Mutations in a minibinder against a HypC/HybG/HupF family chaperone

The target is a bacterial hydrogenase formation chaperone of the HypC/HybG/HupF family, and the binder is an 86-residue minibinder. All structures and binding changes here come from computational prediction, not from laboratory measurement.

Target sequence: MCLSIPGKLIEITSDIDPLFRTGKVSFEGVNKEVNLTMVPEAKIGDYVLVHVGTAIGTIDEDEAQKTFQLLKEMGELEDEDFKNWAARSDEKG

Starting design: DSFAFRNMSRKEQAEYLMKKLRRRARVVRREVRRIGPANLSESYMEQIVEILQVVQDIKINYQNGRYDEAMRNIREADRLIDELLQ

Predicted complex (target, then binder):
């Protein structure tokens, strides 16, 4: 499944090597560790699109809100499904 | 690759190839920014996902000292980038 979910970068957790840069991304209150290799310019406070634990690009806040609402409208994310996804992400990977 | 490459340790060889892969990743990132990450076609997104999954394998193998495996992963990522960028 090729689903990209927008989230806010709230912490840089490893910055030793740009190829393996990691951080915490918040998805409307749910935090996940994310690879930042494709977004070396991303800073805390920026929004990123995340797929399979990896940020694929940056996106501004307005675009992030539009994307999130679209995903909910398409039935790709429900509040209950989002909680299940966050709790069992390794099984959906 | 080169004679200088053959004189490097396995760790140094992996690091050299990772440096080159970072440059290739910048080209991919530039293309994604030009298109807009929210506007990628399904096929383009699937190719990006595959590349990023291989990049995670590089990290795991490099961190565990499995440098030959890491280098195989780097070569695969590079091939997938070639296919993505044509």
């Amino acid at each position: 499944m090729c689903l990209s979910i927008p989230g806010k970068l709230i912490e840089i957790t490893s910055d030793i090597d740009p190829l393996f840069r990691t951080g915490k991304v918040s998805f409307e209150g749910v935090n996940k560790e994310v690879n930042l290799t494709m977004v070396p310019e991303a800073k805390i406070g920026d929004y990123v699109l995340v797929h399979v634990g990896t940020a694929i690009g940056t996106i501004d806040e307005d675009e992030a809100q539009k994307t999130f609402q679209l995903l909910k409208e398409m039935g790709e994310l429900e509040d209950e499904d989002f909680k299940n996804w966050a709790a069992r992400s390794d099984e959906k990977g | 690759d080169s004679f200088a490459f053959r004189n490097m340790s396995r760790k140094e060889q992996a690091e050299y190839l990772m440096k080159k892969l970072r440059r290739r990743a910048r080209v991919v990132r530039r293309e994604v920014r030009r298109i807009g990450p929210a506007n990628l076609s399904e096929s383009y997104m699937e190719q990006i996902v595959e590349i990023l999954q291989v990049v995670q394998d590089i990290k795991i193998n490099y961190q565990n000292g499995r440098y030959d495996e890491a280098m195989r992963n780097i070569r695969e990522a590079d091939r997938l980038i070639d296919e993505l960028l044509q």

The starting design rests on the target through helices 2 and 3 and the loop between them. Binder Met18, Leu21, Ile58, Lys59 and Tyr62 gather around a target loop bearing Leu19 and Phe20. In the middle, binder Val28, Met45, Ile48 and Leu52 cover target Met38, Thr54 and Ile56, while binder Pro37 lies against target Leu49 and Gly57. Binder Arg22 and Arg29 form salt bridges with target Asp17 and Glu41, respectively.

Each mutant is made from, and compared with, the parent sequence, meaning the best design up to that point.

1. Binder Arg33, in helix 2, has no steady contact with the target. Does R33Y make the binder stick better? Prediction: No, binding stays roughly where it was, and the parent sequence stands. The tyrosine finds no partner either, which probably explains why trading a charge for a ring matters so little.

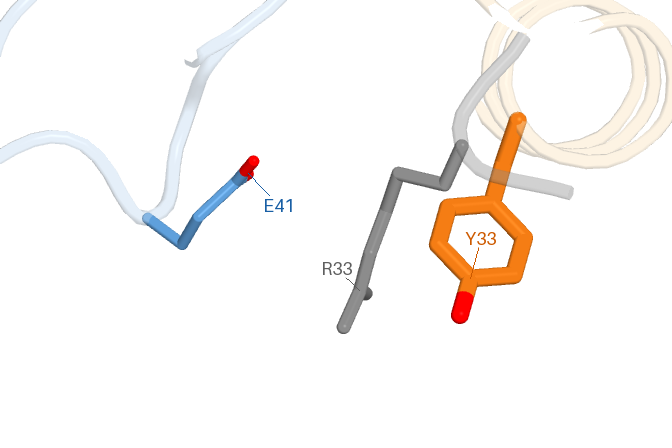
R33Y near target Glu41, with the old side chain in gray, the new one in orange and target residues in blue. Only one of the repeated predictions is pictured each time, with dashes for its possible hydrogen bonds; the discussion ignores those that don't recur across predictions.

2. In helix 3, binder Ile48 rests on target Ile56, and binder Lys59 on target Phe20. What verdict describes the binding consequence of I48Q+K59E? Prediction: Decline. The mutant cannot be placed reliably on the target and is dropped. A polar amide and a negative charge may be poor company for these nonpolar partners, but their effects cannot be separated.

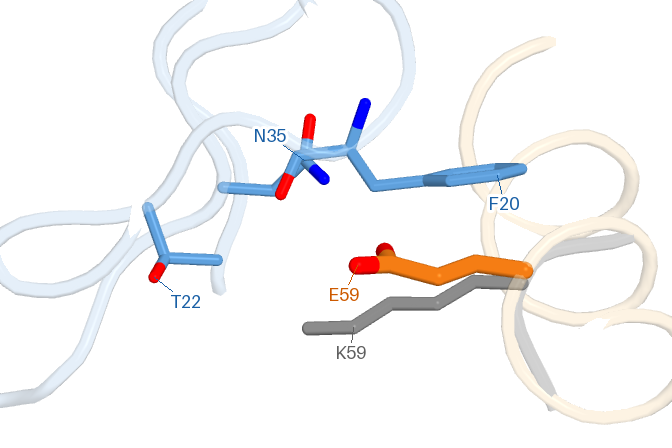
K59E laid onto the parent sequence's pose, with target Phe20, Thr22 and Asn35.

3. In helix 2, binder Met18 touches target Leu19 and Phe20, while binder Arg33 has no regular partner. What is M18W+R33Q likely to do to binding? Prediction: Likely diminish it, so neither mutation is kept. No trustworthy pose emerges. A rigid tryptophan might crowd a site that flexible methionine fits, though the glutamine could also contribute.

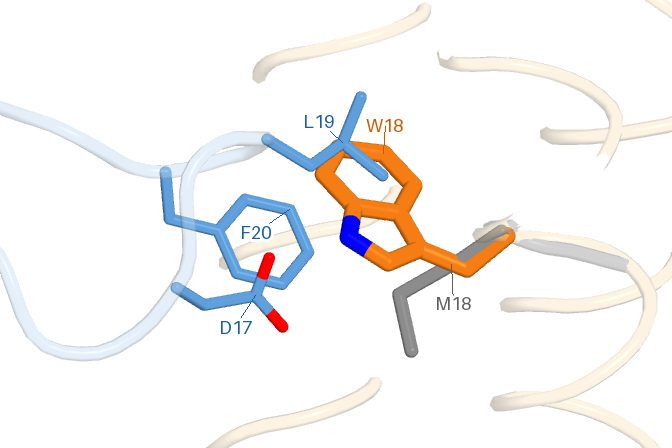
M18W laid onto the parent sequence's pose, with target Asp17, Leu19 and Phe20.

4. Binder Met45, in helix 3, lies against target Ile56, and binder Arg33 remains unengaged. Does R33N+M45W tighten the binder's hold? Prediction: No, it makes binding worse, and the pair is discarded. The modelled placement is too uncertain to show new contacts. Tryptophan may be too bulky beside the target's strand, but it is not tested alone.

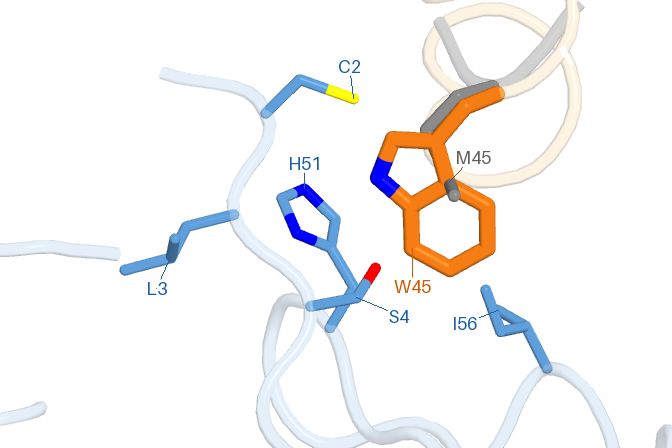
M45W laid onto the parent sequence's pose, with target Cys2, Ser4, His51 and Ile56.

5. Binder Leu21, in helix 2, contacts target Leu19, whereas binder Gln56, in helix 3, has no stable partner. What is the effect of L21A+Q56N on binding? Prediction: None, so the parent sequence stays. The alanine only grazes target Leu19, and the asparagine stays free. Binder Glu42 and Val49 pick up target Cys2 and Val52 as other contacts fade, so the leucine's contribution seems small or readily offset.

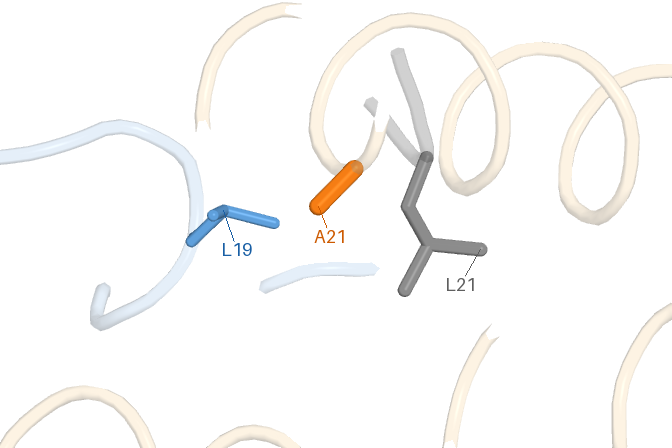
L21A beside target Leu19.

6. Binder Arg24, in helix 2, makes no lasting target contact, and binder Met45 sits on target Ile56. What is R24F+M45K likely to do to binding? Prediction: Likely weaken it, and the mutant is set aside. Without a dependable pose, contacts cannot explain the result. Either mutation, or their combination in this parent sequence, could be responsible.

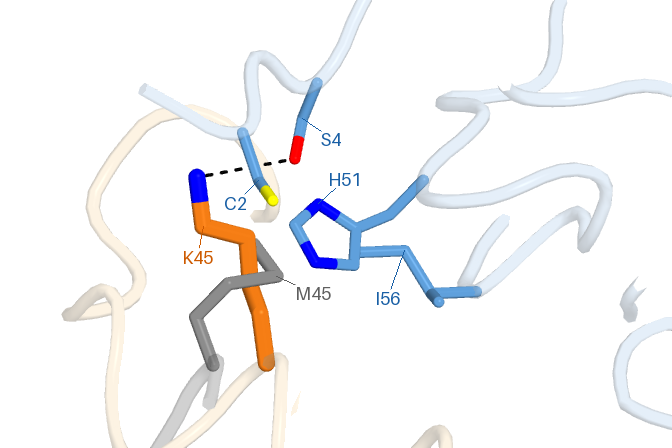
M45K with target Cys2, Ser4, His51 and Ile56.

7. Binder Gln56 holds nothing on the target consistently. Does Q56V make the binder stick better? Prediction: No, binding is about the same, and the mutation is not adopted. Valine also makes no steady contact, suggesting that a nonpolar side chain adds little unless it reaches a surface to cover.

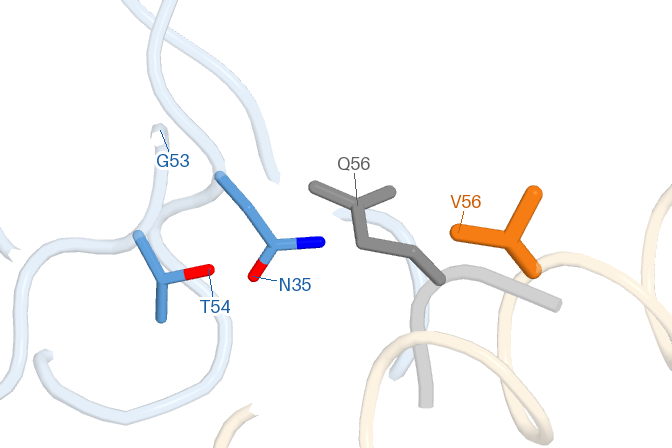
Q56V with target Asn35, Gly53 and Thr54.

8. In helix 2, binder Ala25 brushes target Met38, while binder Arg29 lies across target Met38 and Pro40 and pairs with Glu41. Which word sums up the binding effect of A25G+R29K? Prediction: None, and the parent sequence is retained. The glycine has no steady contact. The lysine loses target Met38 but keeps Pro40 and the salt bridge, so it plausibly does most of arginine's job.

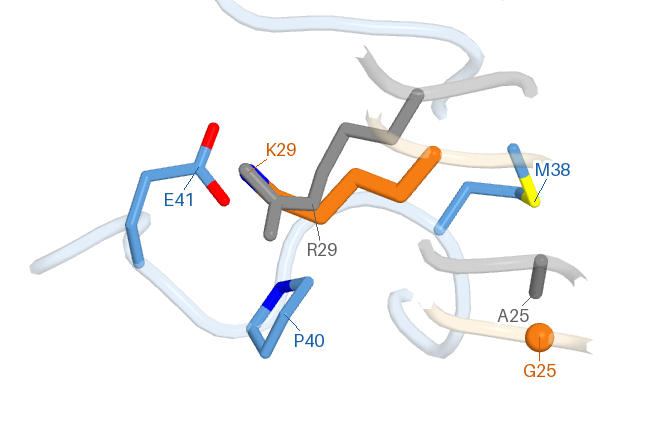
A25G+R29K with target Met38, Pro40 and Glu41.

9. Binder Ile48 meets target Ile56, and binder Gln56 is still unpartnered. What is I48W+Q56L likely to do to binding? Prediction: Likely reduce it, so both mutations are left behind. The complex has no reliable arrangement. Since binder position 56 has tolerated asparagine and valine, an oversized tryptophan at 48 is the likelier cause, though it is not isolated.

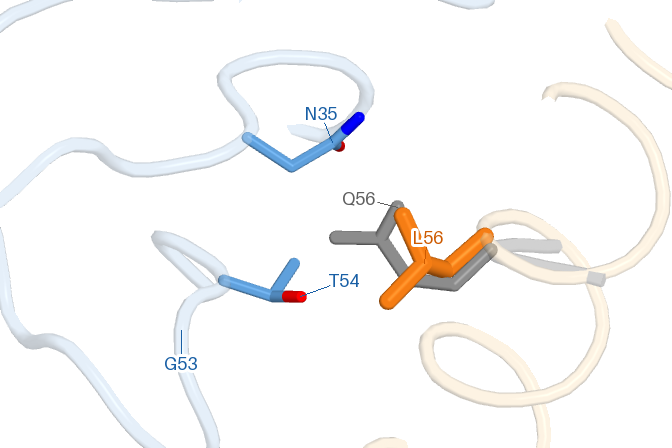
Q56L laid onto the parent sequence's pose, with target Asn35, Gly53 and Thr54.

10. Binder Leu52, in helix 3, presses on target Met38 and Thr54. Does L52V make the binder stick better? Prediction: Yes, it improves binding greatly, and this mutant becomes the parent sequence. The valine contacts target Asn35 and Thr54. Elsewhere, binder Val49 gains target Val52, and binder Arg22 loses target Pro18. The shorter side chain may let the helix settle more comfortably against the target's strands.

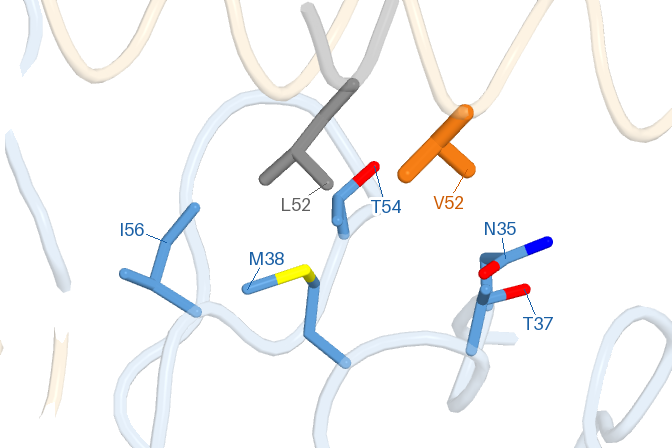
L52V with target Asn35, Thr37, Met38, Thr54 and Ile56.

11. Binder Ala25 now just reaches target Leu19, and binder Arg29 rests on target Pro40. What verdict describes the binding consequence of A25M+R29V? Prediction: Improvement, and both mutations join the parent sequence. The methionine lies against target Leu19, and the valine covers target Met38 and Pro40. Fuller nonpolar packing along helix 2 is a plausible reason, but neither mutation can be credited alone.

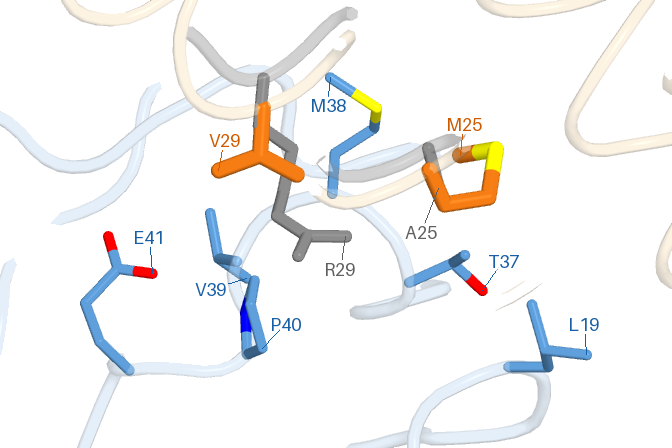
A25M+R29V with target Leu19, Met38, Pro40 and Glu41.

12. Binder Arg33 now forms a salt bridge with target Glu41, and binder Lys59 still leans on target Phe20. What is R33P+K59R likely to do to binding? Prediction: Likely diminish it sharply, so the mutant is rejected. The proline has no steady contact, while the new arginine stays on target Phe20 and hydrogen bonds to its backbone and to target Ser14. Proline lacks a backbone amide hydrogen and may distort helix 2, although the arginine cannot be cleared.

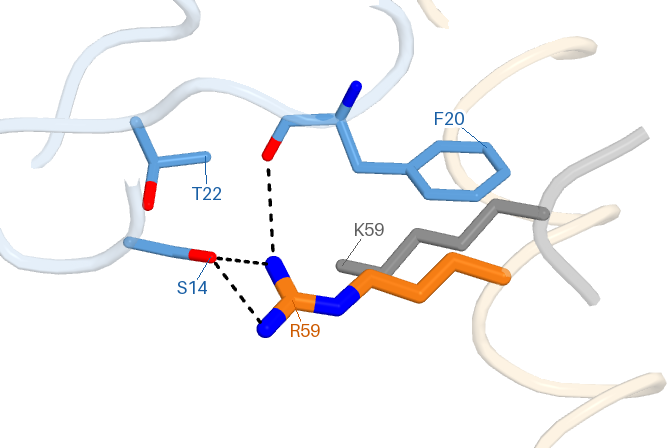
K59R with target Ser14, Phe20 and Thr22.

13. In helix 3, binder Val52 touches target Asn35 and Thr54, and binder Val55 touches target Leu19 and Phe20. Does V52L+V55N strengthen binding? Prediction: No, it makes binding worse, and both valines stay. The leucine adds target Thr37 to its contacts, while the asparagine keeps only target Phe20. Restoring the longer side chain probably undoes the earlier gain, and a polar group by the hydrophobic loop may cost something too.

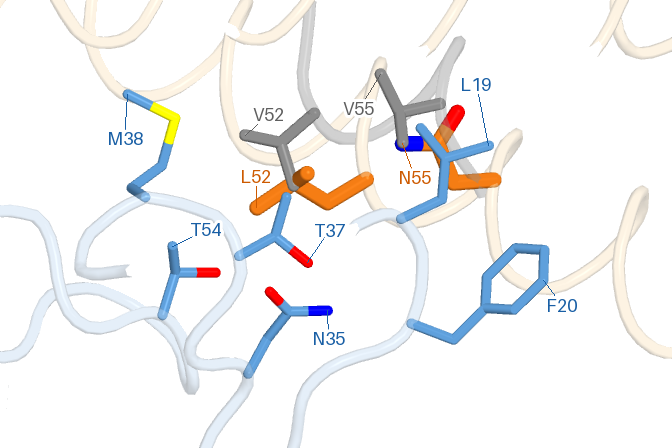
V52L+V55N with target Leu19, Phe20, Asn35, Thr37 and Thr54.

14. Binder Ala38, in the loop, skims target Leu49, and binder Glu46, in helix 3, has no steady partner. What does A38L+E46D mean for binding? Prediction: Improvement, making this the new parent sequence. The leucine nestles against target Leu49, Ile59 and Glu63, and the aspartate hydrogen bonds to target His51. Binder Pro37 shifts from target Ile56 to Ile59, and binder Met45 regains target Ile56. Added nonpolar burial, the hydrogen bond or both could account for the gain.

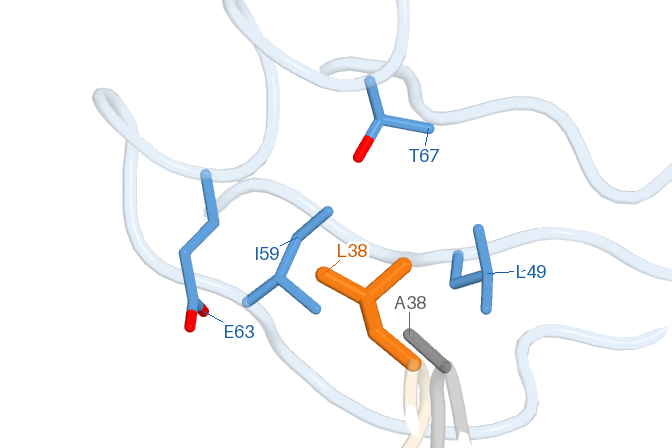
A38L with target Leu49, Ile59, Glu63 and Thr67.

15. Binder Val29 covers target Met38 and Pro40, and binder Ile48 covers target Met38 and Ile56. What is V29R+I48V likely to do to binding? Prediction: Likely nothing, so the parent sequence holds. Both replacements keep those partners, and the arginine adds a hydrogen bond to the backbone of target Thr37, while binder Arg22 and Ile58 lose some packing. Arginine's long carbon stem may stand in for valine.

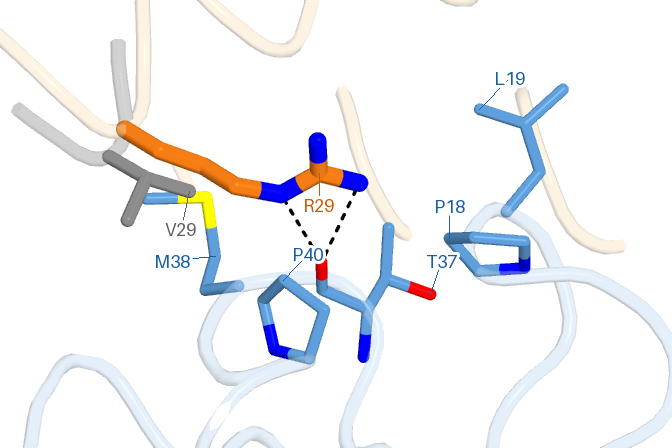
V29R with target Pro18, Leu19, Thr37, Met38 and Pro40.

16. Binder Glu42, in helix 3, makes only glancing contact with target Met1, Cys2 and His51. Does E42M make the binder stick better? Prediction: No, binding stays roughly level, and the glutamate is kept. Methionine merely brushes target Cys2 and His51, so the position seems too peripheral for this change to matter.

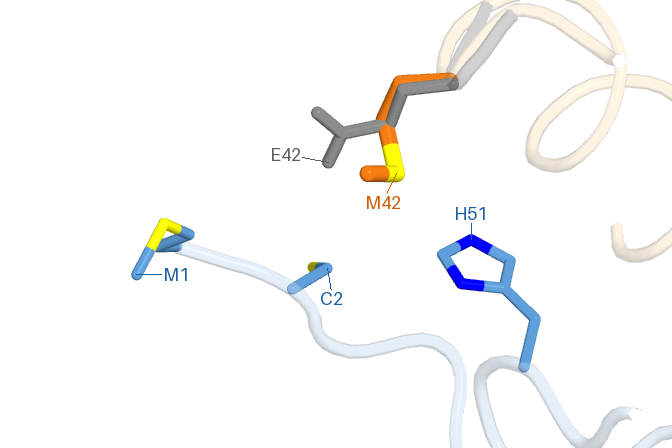
E42M with target Met1, Cys2 and His51.

17. Binder Met25 lies against target Leu19. Which word describes the binding effect of M25N? Prediction: None, and methionine remains. The asparagine keeps target Leu19, adds target Met38 and hydrogen bonds to the backbone of target Thr37, while binder Val32 loses target Met38. The polar bond may compensate for the smaller nonpolar surface.

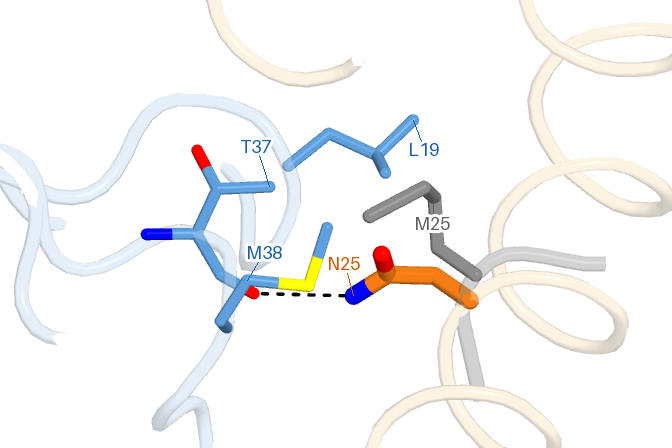
M25N with target Leu19, Thr37 and Met38.

18. Binder Met45 rests on target His51 and Ile56, and binder Val55 on target Leu19 and Phe20. What is M45K+V55I likely to do to binding? Prediction: Likely nothing, and neither mutation is carried forward. Both new residues keep those contacts, and the lysine hydrogen bonds to target Ser4. Binder Arg33 loses its salt bridge, and binder Pro37 loses target Ile59. Lysine's stem apparently mimics methionine here, so the decline in mutant 6 may reflect R24F or the different parent sequence.

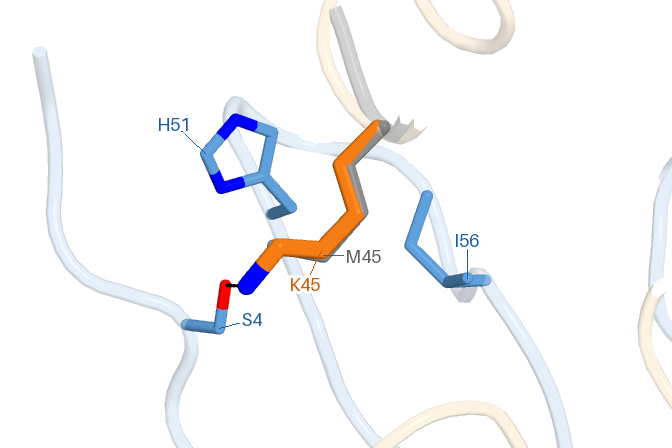
M45K with target Ser4, His51 and Ile56.

19. Binder Pro37 sits on target Leu49, Gly57 and Ile59, and binder Val55 again on target Leu19 and Phe20. Does P37T+V55I improve the binder's hold? Prediction: No, binding stays about where it was, as does the parent sequence. Both positions retain their partners. The threonine adds a hydrogen bond to the backbone of target Thr58, while binder Val32 loses target Ile56. Largely preserved packing probably explains the even result.

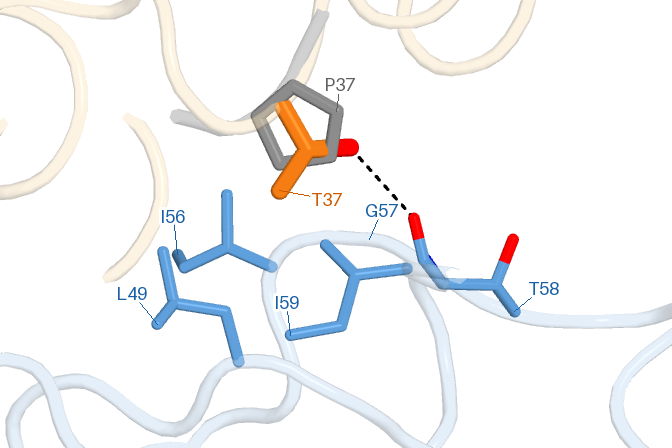
P37T with target Leu49, Ile56, Gly57, Thr58 and Ile59.

The best design overall is mutant 14, which carries A25M+R29V+A38L+E46D+L52V. It is predicted to bind far better than the starting design, and its interface is modelled with confidence.

Final design: DSFAFRNMSRKEQAEYLMKKLRRRMRVVVREVRRIGPLNLSESYMDQIVEIVQVVQDIKINYQNGRYDEAMRNIREADRLIDELLQ

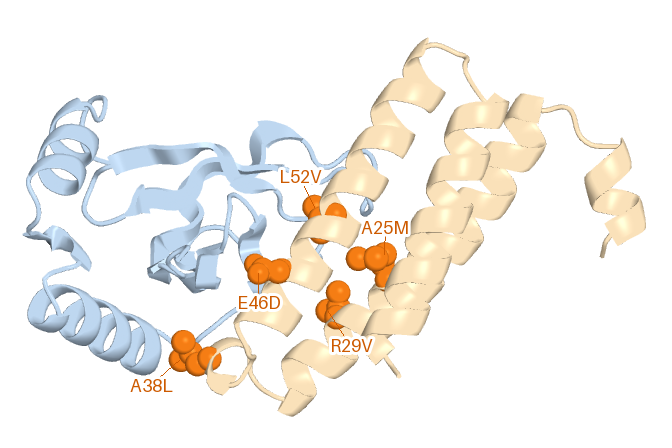
The whole final complex, with the target in pale blue, the binder in pale orange and side chains that differ from the start as orange spheres.

The predictions favor a mostly nonpolar binder face with carefully sized side chains. Binder Met18, Leu21, Met25, Val55, Ile58 and Lys59 surround target Leu19 and Phe20, while binder Val28, Val29, Val32, Met45 and Ile48 cover the patch around target Met38 and Ile56. The clearest preference is for valine over leucine at binder position 52, facing target Asn35 and Thr54. Binder Met25 with Val29 is favored as a pair, as is binder Leu38 with Asp46, which combines packing on target Leu49 and Ile59 with a hydrogen bond to target His51.

In the best design, binder positions 25, 29, 37 and 45 accept polar residues that preserve packing, though their extra hydrogen bonds bring no net predicted gain. The changes to avoid are less certain, because each appears only alongside another mutation. With that caution, the predictions disfavor tryptophan at binder positions 18, 45 and 48, glutamine at 48, asparagine at 55, glutamate at 59 and, above all, proline at 33 in helix 2 paired with arginine at 59.